Ranking nanobody variants against a DUF2007 domain-containing protein

The target was a DUF2007 domain-containing protein from Flavobacteriales.

Target sequence: MAELVTIAEFDNVNQAHVLKARLQSEGIRVYLLNENLNSILPGAFSMVKVQVDLNDSFRAMDVLYEE

Starting nanobody, numbered sequentially rather than by an antibody scheme: ELQLVESGGGLVQAGGSLTVSCAASGFTLSNAHAGWSRQAPGKERELVAMINYRGLILYADTVEGRFTISRDNAKNTLYLQMNSLKPEDTAMYYCVARPFRRRLRRGEDKDYWGQGTQVTVSG

Predicted starting complex, target first:
Amino acid sequence: MAELVTIAEFDNVNQAHVLKARLQSEGIRVYLLNENLNSILPGAFSMVKVQVDLNDSFRAMDVLYEE
Amino acid sequence: ELQLVESGGGLVQAGGSLTVSCAASGFTLSNAHAGWSRQAPGKERELVAMINYRGLILYADTVEGRFTISRDNAKNTLYLQMNSLKPEDTAMYYCVARPFRRRLRRGEDKDYWGQGTQVTVSG
């Protein structure tokens, strides 16, 4: 069964959506956490978490660190 | 040629500890995403721990706090130290690795798997 893990955190929701779009283009299902809190209380402690299925983490890590 | 060889499995009592090892050849573990997957009879394989090439470590919730993944770059070896073992941890444990690439290319993004080592936890 799927188990979600956080692979990246951003204090800017736009950066989280950019990573989400990159992951989705590779066929990886992506979940964002704290997206709404970031829009209400932006900055300091409203980190947006980017999550994927743990079984997709190897592929997700390639995408995350691709240059 | 890329190879992963696991060792250290065996029979252990519930509550006990065991460390399994994975020797890698043909690539450098510190330049790879690496981890441990397990498969119990009648169940799907599940990744339980991983360490990426930059040192980020992730665990499945079911093992967090009990299992520790590590690697020894000098020996090019990946370890999984398993503490507080439960009968539910009984499985074939596989080493899995994906050498990191700076640029993703089609057909070059596959995982390499070892043959596995059996861990059996008796209650």

All structures and binding outcomes described here were predicted by computation, and none was measured.

The first mutant changed R to S at position 101, in the binder's CDR3, and the mutation was predicted to be detrimental to binding. A long, positively charged side chain gave way to a short, neutral one. Neither the starting design nor the mutant could be placed reliably on the target, so no contact explained the loss. The starting design remained the best design so far.

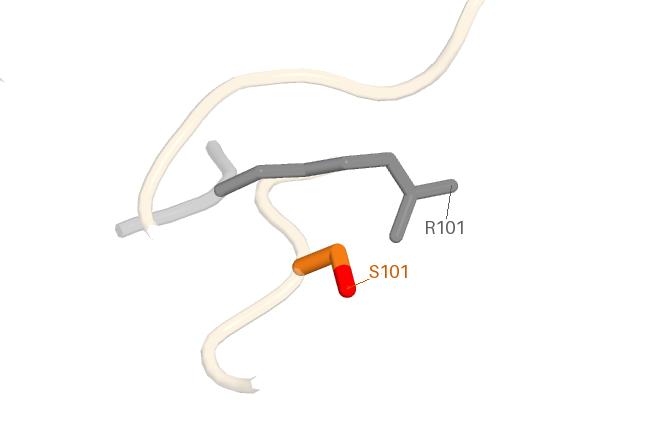
R to S at position 101, with the old side chain gray and the new one orange; target residues, blue in the close-ups, are here too distant to be drawn. The close-ups each come from a single predicted structure, whose polar contacts are dashed; the text counts only contacts that most of the models share.

Carrying Y to F at position 59, in CDR2, the binder was expected to bind about as well as the best design so far. The mutation removed a hydroxyl and kept the ring. The contacts of Y59 were uncertain, and F59 only grazed target E3, V5 and L54, suggesting a peripheral role. The mutation was not kept.

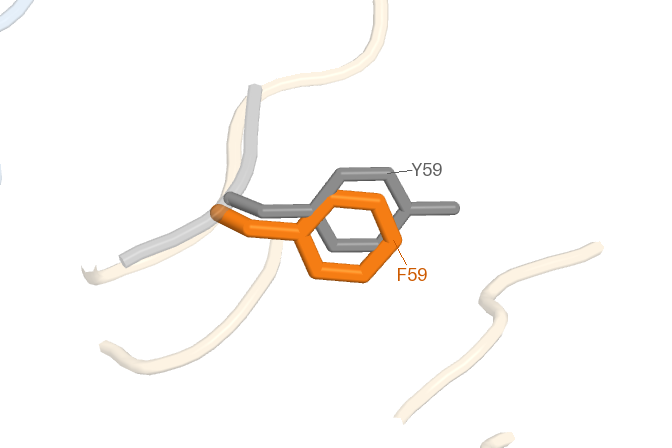
Y to F at position 59, with no target residue near enough to be drawn.

The model estimated that L to I at position 104, in CDR3, left binding essentially unchanged. I104 lay against target D62 and V63, though there was no dependable placement of leucine for comparison. Exchanging one hydrophobic isomer for another probably offered this partly acidic surface nothing new, and L104 stayed.

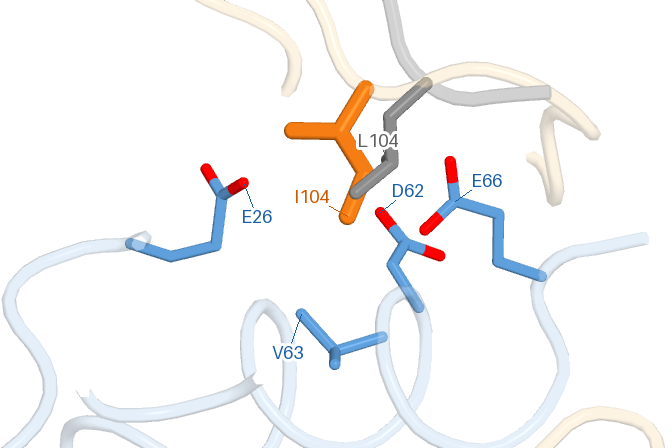
L to I at position 104, with target E26, D62, V63 and E66.

In terms of predicted binding, M to N at position 50, in CDR2, was a step backward from the best design so far. Neither version gave a trustworthy complex. The position may need a long, nonpolar side chain rather than a short amide, but that was an inference from chemistry alone. M50 was retained.

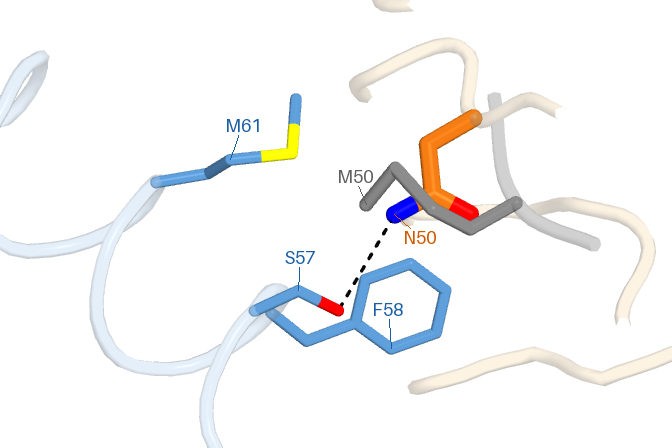
M to N at position 50, with target S57, F58 and M61.

As far as modelled binding went, R to Y at position 98, in CDR3, was detrimental. Tyrosine preserved much of arginine's bulk but lacked its charge and flexibility. With the binding geometry unresolved before and after, the loss could not be traced to a particular contact, and the mutant was set aside.

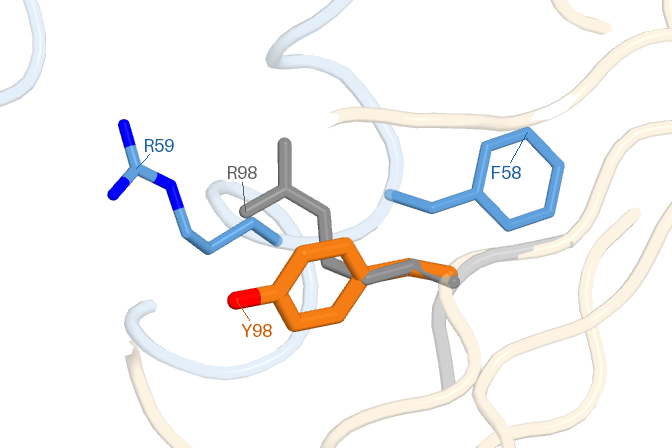
R to Y at position 98, with the old binder laid onto the new pose and target F58 and R59 drawn.

With A to M at position 97, in CDR3, the nanobody was predicted to be much the same a binder as the best design so far. The larger side chain appeared to be tolerated, but the binder's position on the target remained uncertain. Alanine was kept.

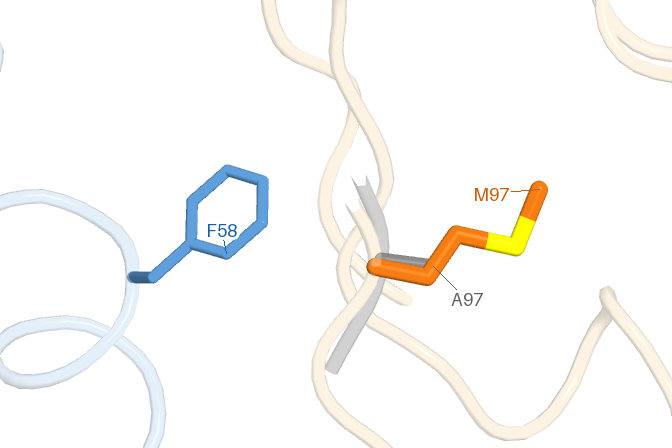
A to M at position 97, with target F58.

The model estimated that R to T at position 98 diminished binding. This mutant also lacked a reliable complex from which to read contacts. A small polar residue had now fallen short at the same CDR3 position as a large aromatic one, and both lacked arginine's positive charge. R98 stayed.

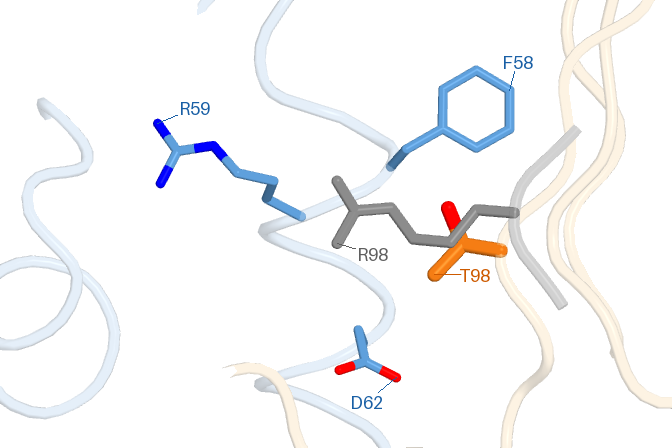
R to T at position 98, with target F58, R59 and D62.

In terms of computed binding, N to T at position 52, in CDR2, was neither a gain nor a loss. The partners of N52 could not be assigned, whereas T52 rested against target M61 and Y65 and formed a hydrogen bond to Y65. These plausible contacts did not lift the mutant above the best design so far, and it was not carried forward.

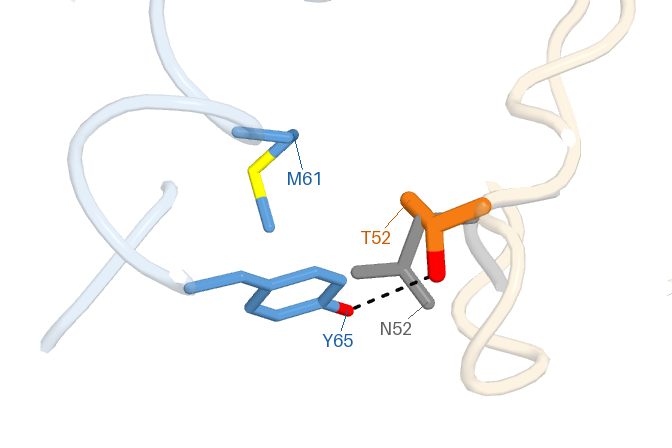
N to T at position 52, with target M61 and Y65.

For binding the target, R to Q at position 101 was predicted to be neutral. No contacts could be established for either residue. Since glutamine was tolerated where serine was not, length may have mattered more than charge at this CDR3 position. Arginine was left in place.

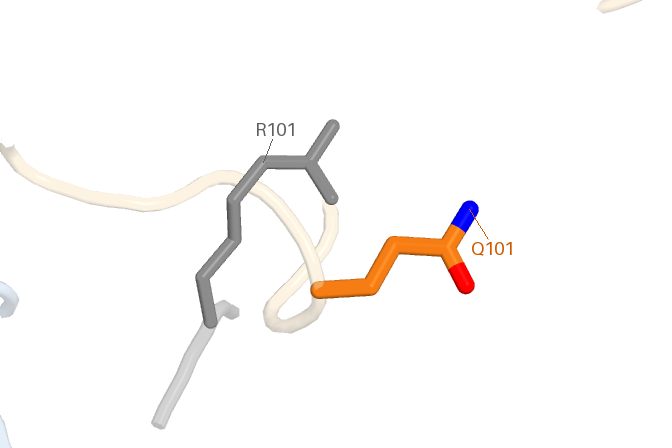
R to Q at position 101, with no target residue near enough to be drawn.

Carrying R to L at position 98, the nanobody was expected to bind more weakly than the best design so far. The complex was again too uncertain to explain why, but an aliphatic side chain evidently could not stand in for arginine either. The starting design was still the best design so far.

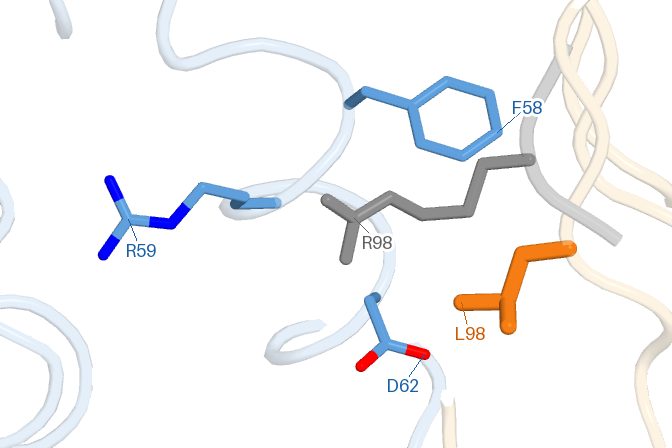
R to L at position 98, with target F58, R59 and D62.

The model estimated that L to R at position 104 boosted binding. Whereas the leucine version had no settled placement, R104 formed salt bridges with target E26 and E66 and lay against target D62. A long, positive side chain probably suited this cluster of acids in a way that leucine and isoleucine could not. This mutant became the best design so far, and its mutation was carried forward.

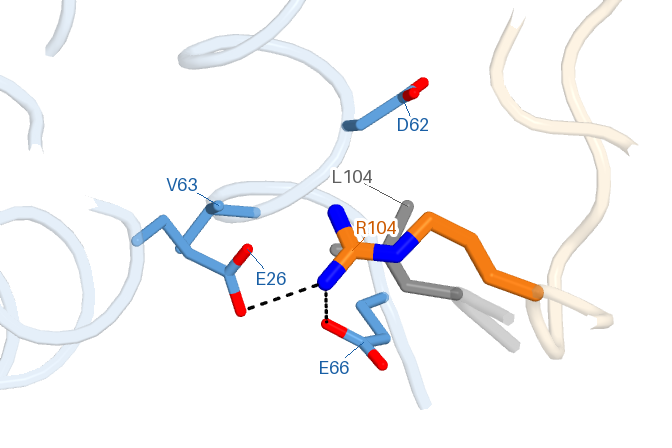
L to R at position 104, with target E26, D62, V63 and E66.

In terms of predicted binding, R to E at position 98 was a large step backward. In the best design so far, R98 pressed against target F58 and D62 and made a salt bridge with D62. With glutamate, the binder could no longer be placed reliably. Reversing the charge probably turned attraction to D62 into repulsion, and loss of the same salt bridge would also fit the results for tyrosine, threonine and leucine. R98 was retained.

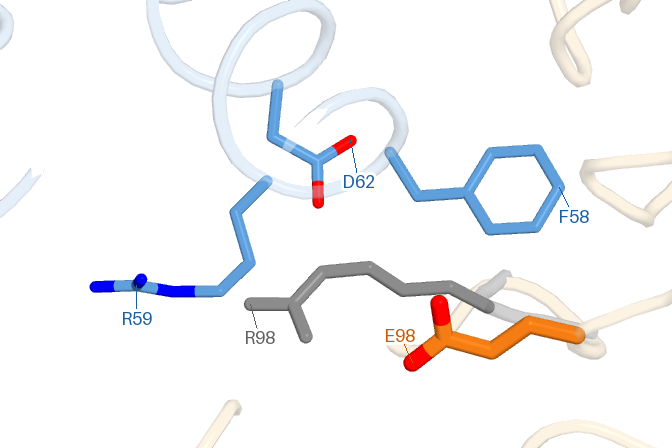
R to E at position 98, with target F58, R59 and D62.

As far as computed binding went, G to E at position 35, in CDR1, was strongly detrimental. G35 had made only glancing contact with target F58, yet the mutant gave no dependable complex. Glycine may have mattered for the room it left, since glutamate would bring both bulk and charge close to the aromatic ring. The mutation was discarded.

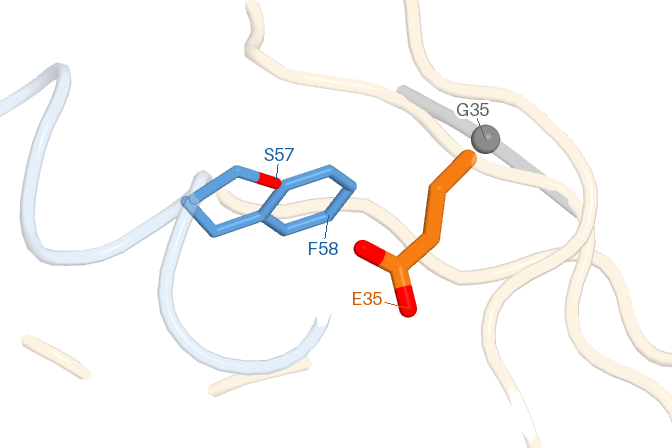
G to E at position 35, with the mutant laid onto the earlier design's pose and target S57 and F58 drawn.

With R to G at position 104, the nanobody was predicted to be a far weaker binder than the best design so far. Glycine removed the side chain that bridged target E26 and E66 and leaned on D62, and the binding geometry became uncertain. In this background the interface seemed to depend heavily on those contacts, although added loop flexibility could also have contributed. R104 stayed.

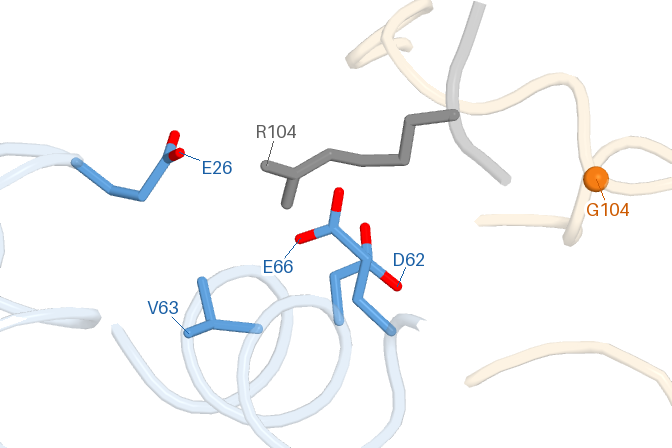
R to G at position 104, with the mutant laid onto the earlier design's pose and target E26, D62, V63 and E66 drawn.

The model estimated that N to S at position 52 greatly boosted binding. N52 had touched only target M61. S52 kept that contact, reached target Y65 and formed a hydrogen bond to it, while the binder's H33 also gained contact with Y65. The smaller side chain may have let the tyrosine settle closer to CDR1 and CDR2. Threonine had made the same contacts from position 52 without benefit, so the hydrogen bond alone was not a sufficient explanation. Its extra methyl group, or the absence of R104 in that mutant, could account for the difference. The serine mutant became the best design so far.

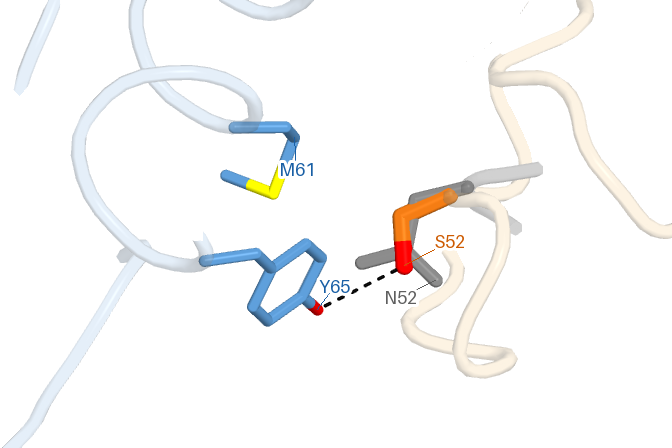
N to S at position 52, with target M61 and Y65.

In terms of modelled binding, Y to V at position 53, in CDR2, was an improvement over the best design so far. Both residues sat against target Y65, so the contacts did not explain the gain. A compact, branched side chain may simply have fitted beside the target's ring more easily than a second ring did. V53 was carried forward with S52 and R104.

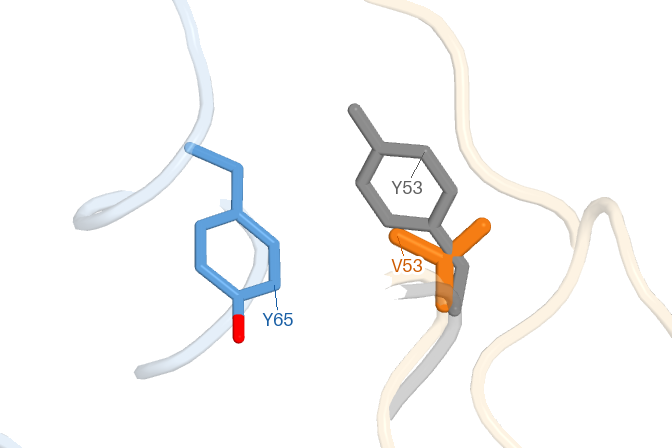
Y to V at position 53, with target Y65.

For binding the target, R to F at position 54, in CDR2, was predicted to be detrimental. R54 had lain along target Y65 and made a hydrogen bond to its backbone. F54 preserved the packing, but its side chain had no hydrogen bond donor, and the missing bond was the likely cost. Arginine was kept.

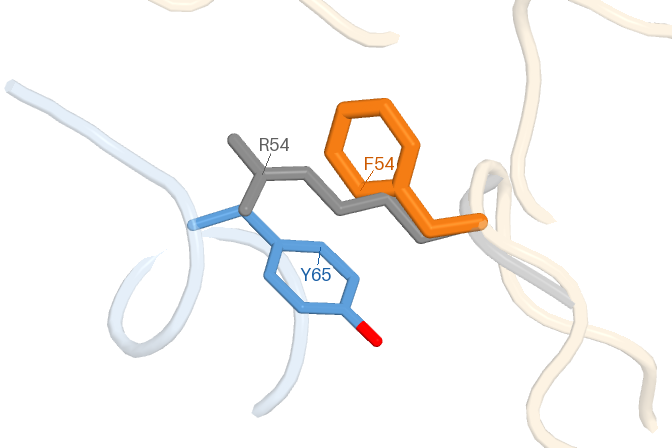
R to F at position 54, with target Y65.

Carrying R to G at position 104, now alongside S52 and V53, the nanobody was expected to bind about as well as the best design so far. The salt bridges to target E26 and E66 and the contact with D62 disappeared, and G104 found no lasting partner. The binder's R102 also lost its backbone hydrogen bond with target E67. These losses did not explain a neutral result, especially as the same mutation had earlier been very costly. The revised CDR2 may have held the binder well enough to make R104 dispensable. With no gain, the mutation was not adopted.

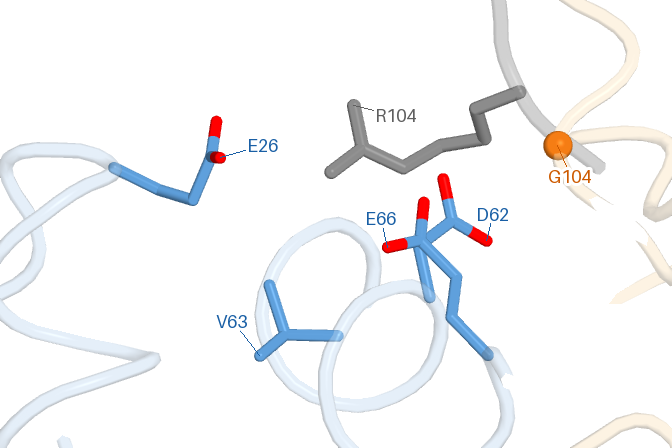
R to G at position 104, with target E26, D62, V63 and E66.

The best design overall combined N to S at position 52, Y to V at position 53 and L to R at position 104. It ranked far above the start in predicted binding, and its interface was modelled with moderate confidence.

Final sequence: ELQLVESGGGLVQAGGSLTVSCAASGFTLSNAHAGWSRQAPGKERELVAMISVRGLILYADTVEGRFTISRDNAKNTLYLQMNSLKPEDTAMYYCVARPFRRRRRRGEDKDYWGQGTQVTVSG

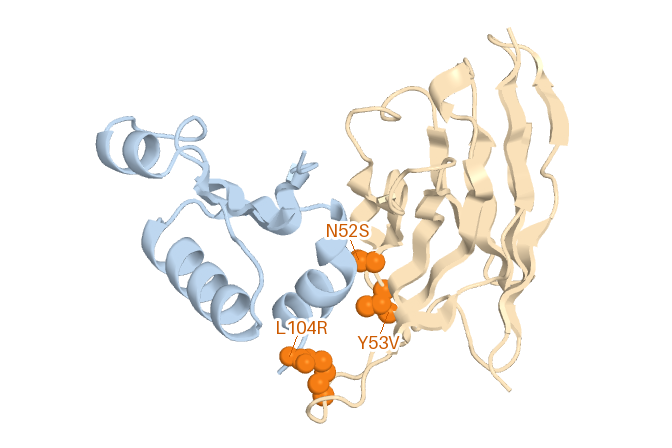
The whole final complex, with the target pale blue, the binder pale orange and the side chains that differ from the start as orange spheres.

Taken together, the predictions favored a binder that covered the target's helical residues F58, M61, D62 and Y65. In the final model, binder H33, L47, M50, V96 and R98 gathered around target F58, while binder H33 and F100 each reached both D62 and Y65. Binder L56 and L58 extended the interface to target strand residues I7 and V5, respectively. Of these binder positions, only 50 and 98 were varied, so the roles of the others rested on the modelled structure alone.

Near target Y65, the predictions favored a small hydroxyl side chain, serine, at binder position 52, a compact valine at 53, and an arginine able to hydrogen bond to the target backbone at 54. Facing the target's acids, they favored arginine at 98 for D62 and arginine at 104 for E26 and E66, although the latter mattered much less once S52 and V53 were present. They argued against uncharged residues and especially an acid at position 98, glutamate in place of G35, short polar residues in place of M50 or R101, and phenylalanine in place of R54.